The target is the type II restriction enzyme MwoI from Methanothermobacter wolfeii.

Target sequence: MKNPKFTENQKEIEKEEFEFLQKLNFIIKESLELFNTNLKNSMKFINYITLPIIMASIESKSFNPFSEIIEKHIAFILNSKMNSLGYKFLPLGYSSDLTYENDNSIIHIDIKTANLENPSDFKDTVPLGINQSSYPGVLDCKIRGKNIKADCKKIKVYPNIPTTYNNKLTITNALLFIYPDYKEIIDEIREDYIAIRELISINLKDILTPIEGSLEEFLNYKPSNEKKRLEPILDNIVRGYFIHDKLRHEFSENVEKDLEEFEKKIIGIAKKLKEREIKPVAILSISIPNGELAPHYDDEIVSGKSWGSSFRYHYKKSGNSVFKGLDNKASRAVFLHINKEYLPVLKKYFDPITVYELTEKRL

Starting nanobody, numbered sequentially along its chain: QVQLQESGGGLVQAGGSLRLSCAASGFTFSRYAMGWYRQAPGKEREFVAVIYSNGDTKYADSVKGRFTISRDNAKNTVYLQMNSLKPEDTAVYYCAAHGYEGNLWKDYWGQGTQVTVSS

Here is the predicted structure of the unmutated complex.
């Protein structure tokens, strides 16, 4: 049953979307300095849980090596801060990263990372799974690049997320983190990776034997198109780590020295990655229109190339980048952070007026 | 252009009260989140309170129950009512505005007003 307040009521829907975007942006912007200093504080948390994430990132050729770490850190910040604003976590089983609710709204927040060398993931668009918002998508009438019918141009695809749920408005946001390609820095730390593997196989093998198979799977993991296979490996390592952590005080002096060297190398890798500009190039916060707003927005504002490909929200299409029902015409896509070192590259991909505002108005 | 002018600071005894005001101009006040921050000598600036454009509020744990933020959109003014003041509340208090110009998140800051709480 639809909520009458939000049925065919563009202004009320967009008012709620804008107000949430403001709260989200405040939370993220307030937390950016803490996010930037977490590597310095991570020495308190050097343990076997952190290693699997770092090693999986090292083998990823097309990913930001820290994308899962970034996602977990932002989720932690959001869970803490959202509760203080009266939102509670809501596990609905949709494919959004984070779901919250309060009295008026159900909030979906999806954390996206993009490689600066792949502009199709961030230039005037953001990737959007069909089940990550309530907005219907449009596909070309194609399967794997070929037309299904001669006279069919577009297929409309409806999401599983409703525009309202339990009389609450569905609100969807994306946080987009743009990073440079880290391939060269990964190659430079590979020698430390090999040294860690040698320590595990020679000096720590007996201590790590309960999880040895999972450690070997992790160290040899290749995350090409098989990303979901990593999770069982990490689960086994975490279980084994709790066993070893309980026994740590019973280790001999030789084992303690080897564990100290192992931990030192992990810290060394983290330092190298921090020193090599493991910082976002830019951070954008994006409000995806609720599906009830479709009559007021371009039908292709959420679109994909063919059946089976991912959808994108095109936030820069004419008139679709703003809260069209609000007098202020506020932008649905907002830059929260720009790394000035990348301004020449950013000018290539973003509107010149936007880049001018970022460089001149900050002075 | 954008201006944030704080007032209402001063010297007060512990247990006393003060009300800070911040008059704003040069932007659409009703669309911005308005906040108060403070900075004691030798310390980093810290968050005190924020009031969003819809009237929702958030407070630092150290001031919850003692401080109240409010806004008057007709007067383009944000207030901080500070009750049960402690010597630890001694700081320069800054007004801030958080919102958007185009697709850029903006933070505007006032010059600050001194609050001193004597024991």
């Amino acid at each position: 049953m639809k909520n009458p307040k939000f049925t065919e009521n563009q202004k009320e829907i967009e008012k709620e979307e804008f107000e949430f975007l403001q709260k989200l942006n405040f939370i993220i912007k307030e937390s950016l300095e803490l996010f930037n200093t977490n590597l310095k504080n991570s020495m308190k948390f050097i343990n076997y849980i952190t290693l699997p994430i770092i090693m999986a990132s090292i083998e990823s050729k097309s990913f930001n090596p820290f994308s899962e770490i970034i996602e977990k850190h932002i989720a932690f910040i959001l869970n803490s801060k959202m509760n203080s604003l009266g939102y509670k976590f809501l596990p609905l089983g949709y494919s959004s990263d984070l779901t919250y609710e309060n009295d008026n709204s159900i909030i979906h927040i999806d954390i996206k990372t993009a490689n600066l060398e792949n502009p199709s993931d961030f230039k005037d668009t953001v990737p959007l799974g069909i089940n990550q918002s309530s907005y219907p998508g449009v596909l070309d009438c194609k399967i794997r690049g070929k037309n299904i019918k001669a006279d069919c141009k577009k297929i409309k695809v409806y999401p599983n997320i409703p525009t309202t749920y339990n009389n609450k408005l569905t609100i969807t946001n994306a946080l987009l983190f743009i990073y440079p390609d880290y391939k060269e820095i990964i190659d430079e730390i590979r020698e430390d990776y090999i040294a860690i593997r040698e320590l595990i196989s020679i000096n720590l093998k007996d201590i790590l034997t309960p999880i040895e198979g999972s450690l070997e799977e992790f160290l040899n993991y290749k995350p090409s198109n098989e990303k979901k296979r990593l999770e069982p490996i990490l689960d086994n390592i975490v279980r084994g780590y709790f066993i070893h952590d309980k026994l740590r005080h019973e280790f001999s002096e030789n084992v303690e020295k080897d564990l100290e060297e192992f931990e030192k190398k992990i810290i060394g890798i983290a330092k190298k990655l921090k020193e090599r500009e493991i910082k976002p190039v830019a951070i954008l916060s994006i409000s995806i229109p609720n599906g009830e707003l479709a009559p007021h927005y371009d039908d292709e504002i959420v679109s994909g190339k063919s059946w089976g490909s991912s959808f994108r929200y095109h936030y820069k299409k004419s008139g679709n980048s703003v809260f069209k029902g609000l007098d202020n015409k506020a932008s649905r896509a907002v830059f929260l952070h720009i790394n000035k070192e990348y301004l020449p590259v950013l000018k290539k991909y973003f509107d010149p007026i936007t880049v001018y505002e970022l460089t001149e108005k900050r002075l | 252009q954008v201006q944030l002018q704080e007032s209402g600071g001063g010297l007060v005894q512990a247990g006393g009260s003060l009300r800070l005001s911040c008059a704003a101009s040069g932007f659409t006040f009703s669309r911005y989140a308005m906040g108060w921050y403070r900075q004691a000598p030798g310390k980093e600036r810290e968050f005190v309170a924020v009031i969003y454009s819809n009237g929702d509020t958030k407070y630092a744990d150290s001031v919850k129950g003692r401080f109240t933020i409010s806004r008057d959109n007709a007067k383009n003014t944000v207030y901080l009512q500070m009750n049960s003041l402690k010597p630890e509340d001694t700081a320069v208090y800054y007004c801030a505005a958080h919102g958007y110009e185009g697709n850029l998140w903006k933070d505007y800051w006032g010059q600050g007003t001194q609050v001193t709480v004597s024991s």

All structures and effects described here came from comparing predicted complexes, and none was measured.

## Variant 1: position 54

Editing the binder's Asn54 to Gln was predicted to be strongly unfavorable for binding. Both side chains of this CDR2 residue rested against target Glu19, but in the variant the binder's Asp56 also sat close to that glutamate. The longer amide may have crowded the loop and brought like charges together. The starting design remained the reference, meaning the best design so far.

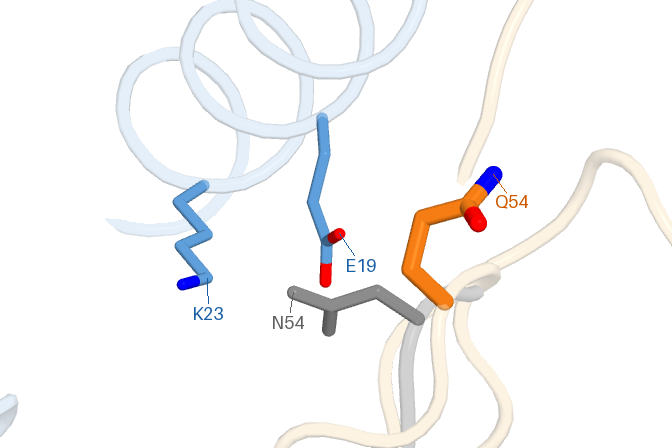
Asn54 (gray) to Gln (orange), beside target Glu19 and Lys23 (blue). In every panel, a dashed line is a polar contact in that particular model; some don't hold up in repeat predictions, and the text doesn't count them.

## Variant 2: position 104

By the model's reckoning, the Leu104 to Phe variant bound about as well as the reference. In CDR3, the leucine had leaned on target Leu358, while the larger ring also reached Phe335, Ile338, Thr354 and Glu357. The binder's neighboring Asn103 lost its packing against Phe335, which may have offset the wider contact. The edit was dropped.

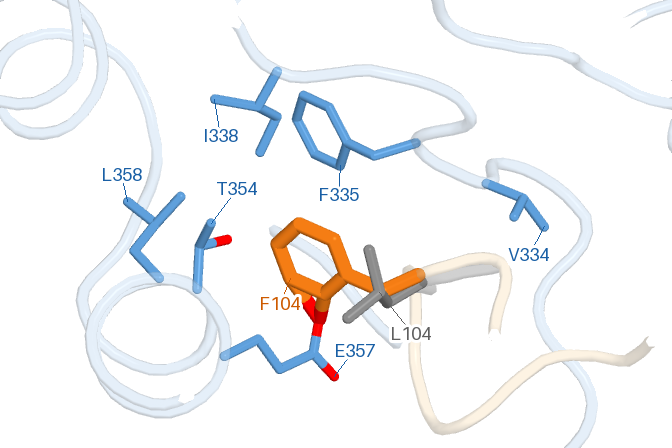
Leu104 to Phe, with target Phe335, Ile338, Thr354, Glu357 and Leu358.

## Variant 3: position 54

The Asn54 to Gly variant, set against the reference, was a far stronger predicted binder. Glycine only grazed target Glu19, where asparagine had packed, while over in CDR3 the binder's Asn103 gained hydrogen bonds to target Ser331 and the Ala333 backbone.

Glycine has no side chain and can adopt backbone angles that strain other residues. Read alongside the glutamine result, this suggested that the loop needed room or flexibility more than side-chain contact. The variant became the reference.

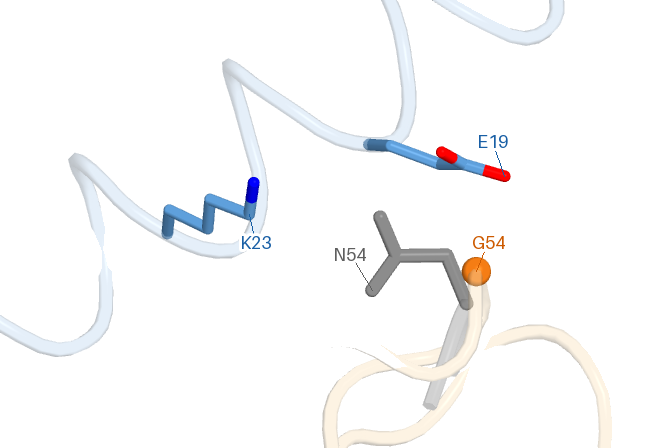
Asn54 to Gly, beside target Glu19 and Lys23.

## Variant 4: positions 98 and 106

For predicted binding, His98 to Leu with Lys106 to Met was highly detrimental. Both edits lay in CDR3. Leucine kept the histidine's contact with target Phe26, and methionine reached target Arg362 where lysine had lacked a steady partner. However, the binder's Asn103 lost its new hydrogen bonds, and its Trp105 lost a backbone bond to target Phe335. The loop probably sat less well, though either edit could have been responsible. Neither was kept.

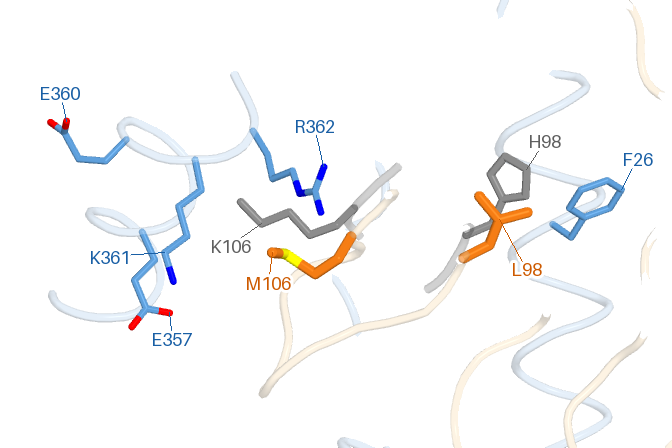
His98 to Leu and Lys106 to Met, with target Phe26, Lys361 and Arg362.

## Variant 5: position 100

Tyr100 to Lys was computed to be very unfavorable for binding. This CDR3 tyrosine had lain against target Ala330, Ser331 and Val334 and hydrogen-bonded to the Ser331 backbone. The variant could not be placed reliably, so its contacts were unknown. A flexible, charged chain was plausibly a poor substitute for a broad ring with a polar tip, and Tyr100 stayed.

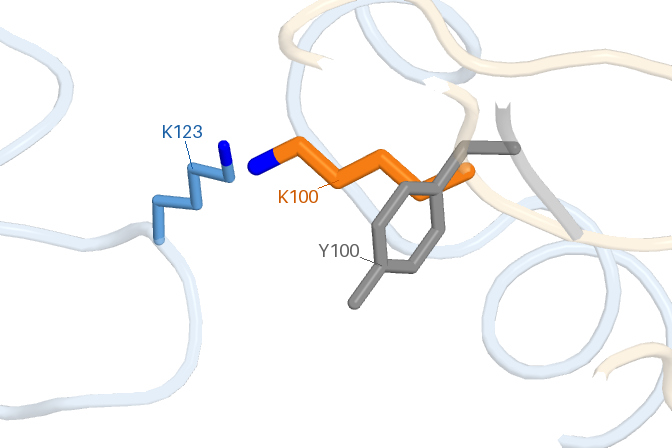
Tyr100 to Lys, with the reference overlaid on the variant's pose near target Lys123.

## Variant 6: positions 56 and 106

The variant carrying Asp56 to Glu and Lys106 to Gln was, by the model's reckoning, about as good a binder as the reference. Either acid at CDR2 position 56 formed a salt bridge with target Lys23, suggesting that charge mattered more than length. Gln106 gained contact with target Lys361, while the binder's Asn103 lost its bonds to Ser331 and Ala333. The reference was unchanged.

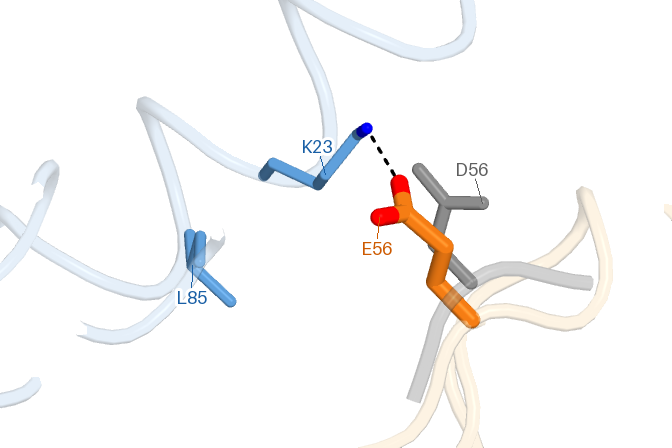
Asp56 to Glu, with target Lys23 and Leu85.

## Variant 7: positions 103 and 106

Set against the reference, the variant with Asn103 to Thr and Lys106 to Thr was predicted to bind more strongly. Position 103 kept its backbone pairing with target Phe335, but traded hydrogen bonds to Lys316, Ser331 and Ala333 for backbone and side-chain bonds to Glu357. Thr106 merely brushed target Lys361.

Anchoring CDR3 to the helix bearing Glu357 may have helped, although neither edit was tested alone. Both entered the new reference.

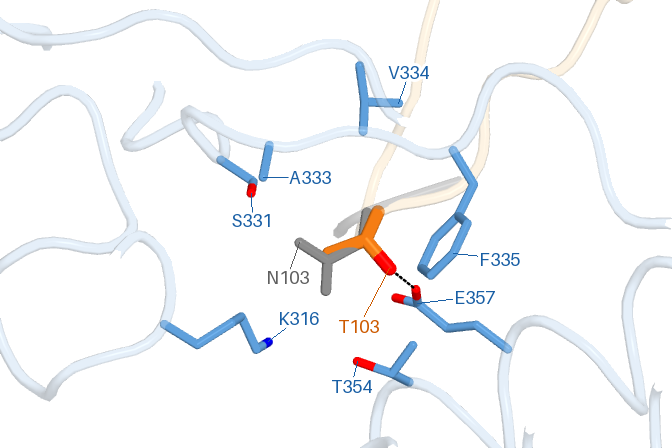
Asn103 to Thr, with target Lys316, Ser331, Ala333, Phe335 and Glu357.

## Variant 8: positions 31, 58 and 108

For modelled binding, the combination of Arg31 to Ser, Lys58 to Tyr and Tyr108 to Gln was roughly neutral. In CDR1, serine gave up the arginine's contacts with target Lys329 and Ala330, but touched Phe18 and still bonded to Asn328 and, through its backbone, Gln22. In CDR2, tyrosine stayed against target Leu85 and added a hydrogen bond to Ser84. Position 108 in CDR3 had no lasting contact in either form. Gains and losses may have balanced, and none of the edits was retained.

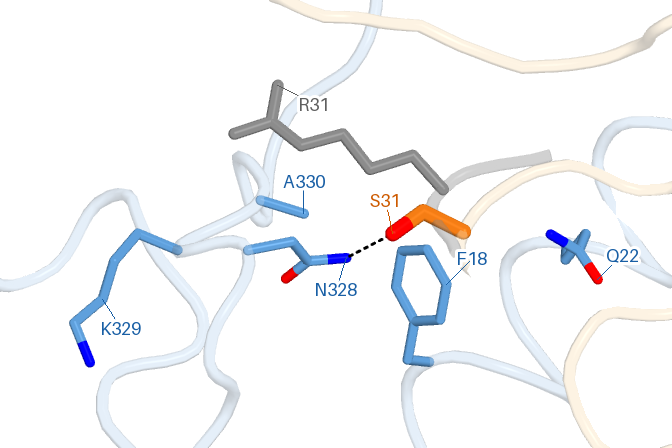
Arg31 to Ser, with target Phe18, Gln22, Asn328, Lys329 and Ala330.

## Variant 9: positions 52, 103 and 104

Together, Tyr52 to Ala, Thr103 to Asn and Leu104 to Ile were strongly unfavorable for predicted binding. The binder's position became too uncertain to read new contacts. Tyr52 in CDR2 had spanned target Glu19, Gln22, Lys23, Phe26 and Leu85, a surface that alanine's methyl group could hardly cover. That was a plausible cause, but the CDR3 edits might also have disturbed contacts around target Phe335 and Glu357. All were discarded.

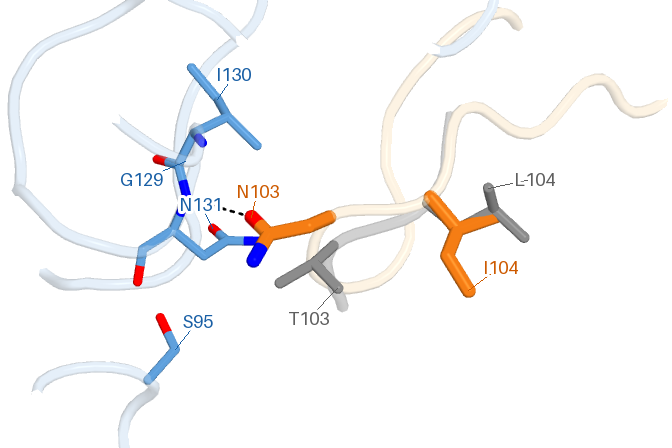
Thr103 to Asn and Leu104 to Ile, with the reference overlaid on the variant's pose near target Ser95, Gly129, Ile130 and Asn131.

## Variant 10: positions 53 and 104

The model rated the variant with Ser53 to His and Leu104 to Arg a far weaker binder than the reference. It yielded no dependable arrangement, so only the old contacts offered clues. Ser53 in CDR2 had hydrogen-bonded to target Gln22, where histidine may have been too bulky. Leu104 had nestled among target Phe335, Leu358 and Lys361, where arginine would have put positive charge beside nonpolar groups and a lysine. The reference stood.

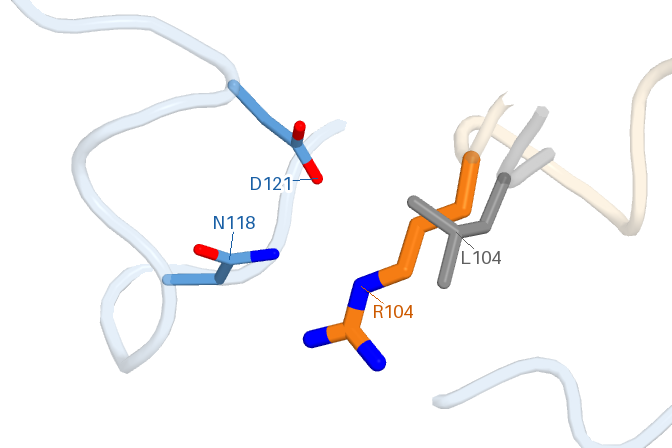
Leu104 to Arg, with the reference overlaid on the variant's pose near target Asn118 and Asp121.

## Variant 11: positions 58, 98 and 104

The variant combining Lys58 to Asn, His98 to Trp and Leu104 to Val was a slightly stronger predicted binder than the reference. Positions 58 and 98 kept their respective target partners, Leu85 and Phe26. Valine left target Phe335 but held Leu358 and Lys361 and added Glu357 and Leu363. Hydrogen bonds also appeared from binder Tyr37 to target Glu30 and from binder Thr103 to target Thr354. The small gain could not be assigned to any one edit, and all three were carried forward.

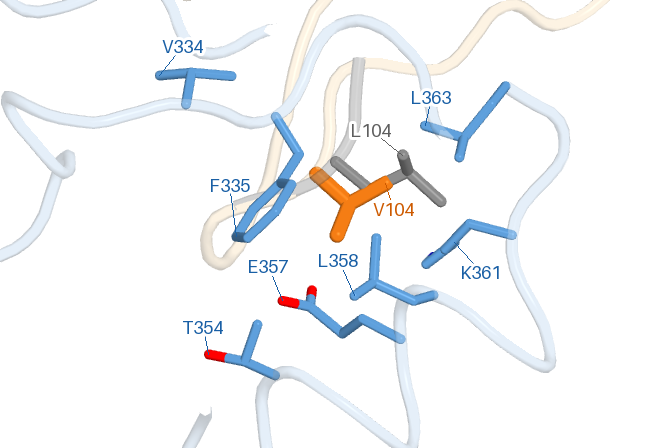
Leu104 to Val, with target Phe335, Glu357, Leu358, Lys361 and Leu363.

## Variant 12: positions 33, 53 and 55

For computed binding, Ala33 to Phe, Ser53 to Lys and Gly55 to Tyr were jointly detrimental. Phenylalanine in CDR1 extended the alanine's contact with target Gln22 to Lys23 and Phe26. In CDR2, however, lysine lost the serine's hydrogen bonds to Gln22, and tyrosine lost the glycine's backbone bond to target Glu19 without finding another partner. The added bulk apparently did not repay those losses, and the edits were dropped.

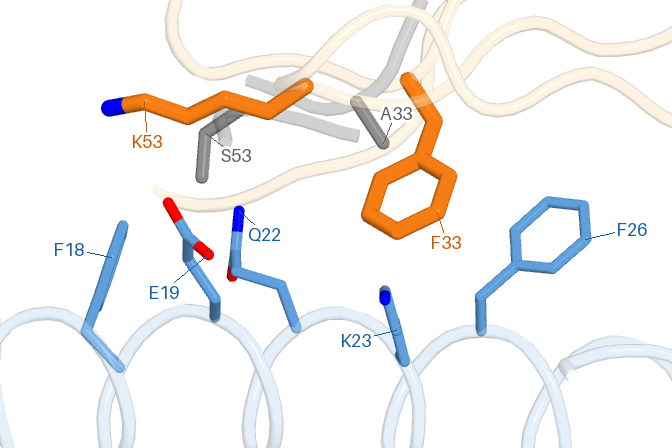
Ala33 to Phe and Ser53 to Lys, with target Phe18, Glu19, Gln22, Lys23 and Phe26.

## Variant 13: position 103

Thr103 to Met was about neutral for predicted binding. Methionine lost the hydroxyl's bonds to target Thr354 and Glu357 but settled against Tyr315, Ala333 and Phe335. The backbone bonds to Phe335 and Glu357 survived, suggesting that either polar or nonpolar side-chain contacts could serve while the main chain stayed anchored. The reference kept threonine.

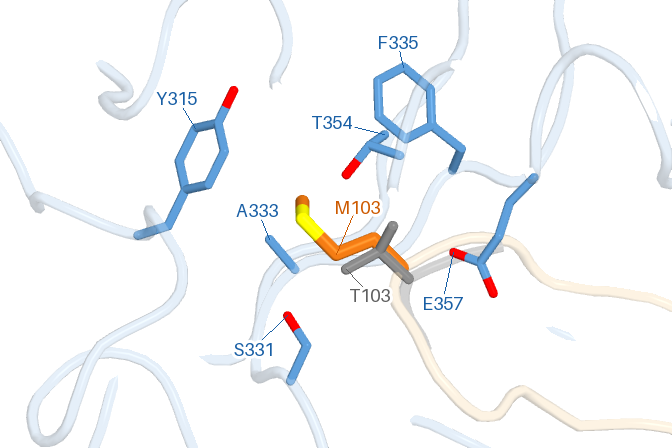
Thr103 to Met, with target Tyr315, Ala333, Phe335, Thr354 and Glu357.

## Variant 14: positions 100, 102 and 105

By the model's reckoning, the variant with Tyr100 to Ser, Gly102 to Ser and Trp105 to Leu bound more weakly than the reference. Of the tyrosine's target partners, Ser100 retained only Val334. Leu105 kept target Lys29, Leu336 and the backbone bond to Phe335, but lost Gln22, Asn25, Phe26 and Val334. Ser102 exchanged a backbone bond to target Glu357 for packing there and a hydrogen bond to Lys361. Lost aromatic surface in CDR3 was a likely cause, though the edits were not separated. None was kept.

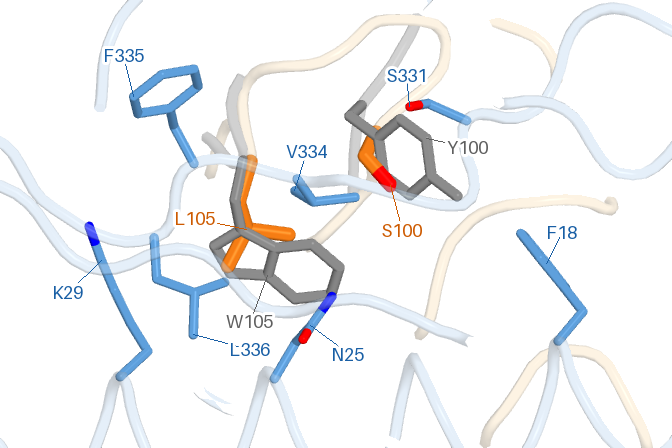
Trp105 to Leu and Tyr100 to Ser, with target Phe18, Asn25, Lys29, Ser331, Val334 and Leu336.

## The resulting design

Variant 11 was the best overall and was predicted to bind far better than the start. It carried Asn54 to Gly, Lys58 to Asn, His98 to Trp, Asn103 to Thr, Leu104 to Val and Lys106 to Thr.

Final sequence: QVQLQESGGGLVQAGGSLRLSCAASGFTFSRYAMGWYRQAPGKEREFVAVIYSGGDTNYADSVKGRFTISRDNAKNTVYLQMNSLKPEDTAVYYCAAWGYEGTVWTDYWGQGTQVTVSS

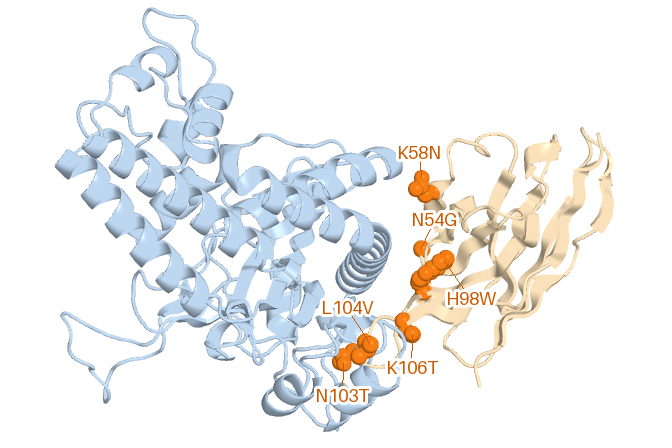
The final complex, with the target pale blue, the binder pale orange and side chains that differ from the start as orange spheres.

The predictions favored a binder that covered the target helix from Phe18 to Glu30 and paired its CDR3 backbone, at positions 103 and 105, with the strand at Phe335. Large aromatics at binder positions 52, 100 and 105 supplied broad contact, while Phe47, Val50 and Trp98 gathered around target Phe26. CDR2 fared best with small residues at 53 to 55, above all Gly54, and either acid at 56 could pair with target Lys23. In CDR3, threonine or methionine suited 103, and a nonpolar residue suited 104 beside target Leu358.

The predictions disfavored a longer side chain at 54 and lysine at 100. Less certainly, because those edits came in groups, they also argued against bulk at 53 or 55, smaller residues in place of the large aromatics, arginine at 104, and leucine at 98 paired with methionine at 106.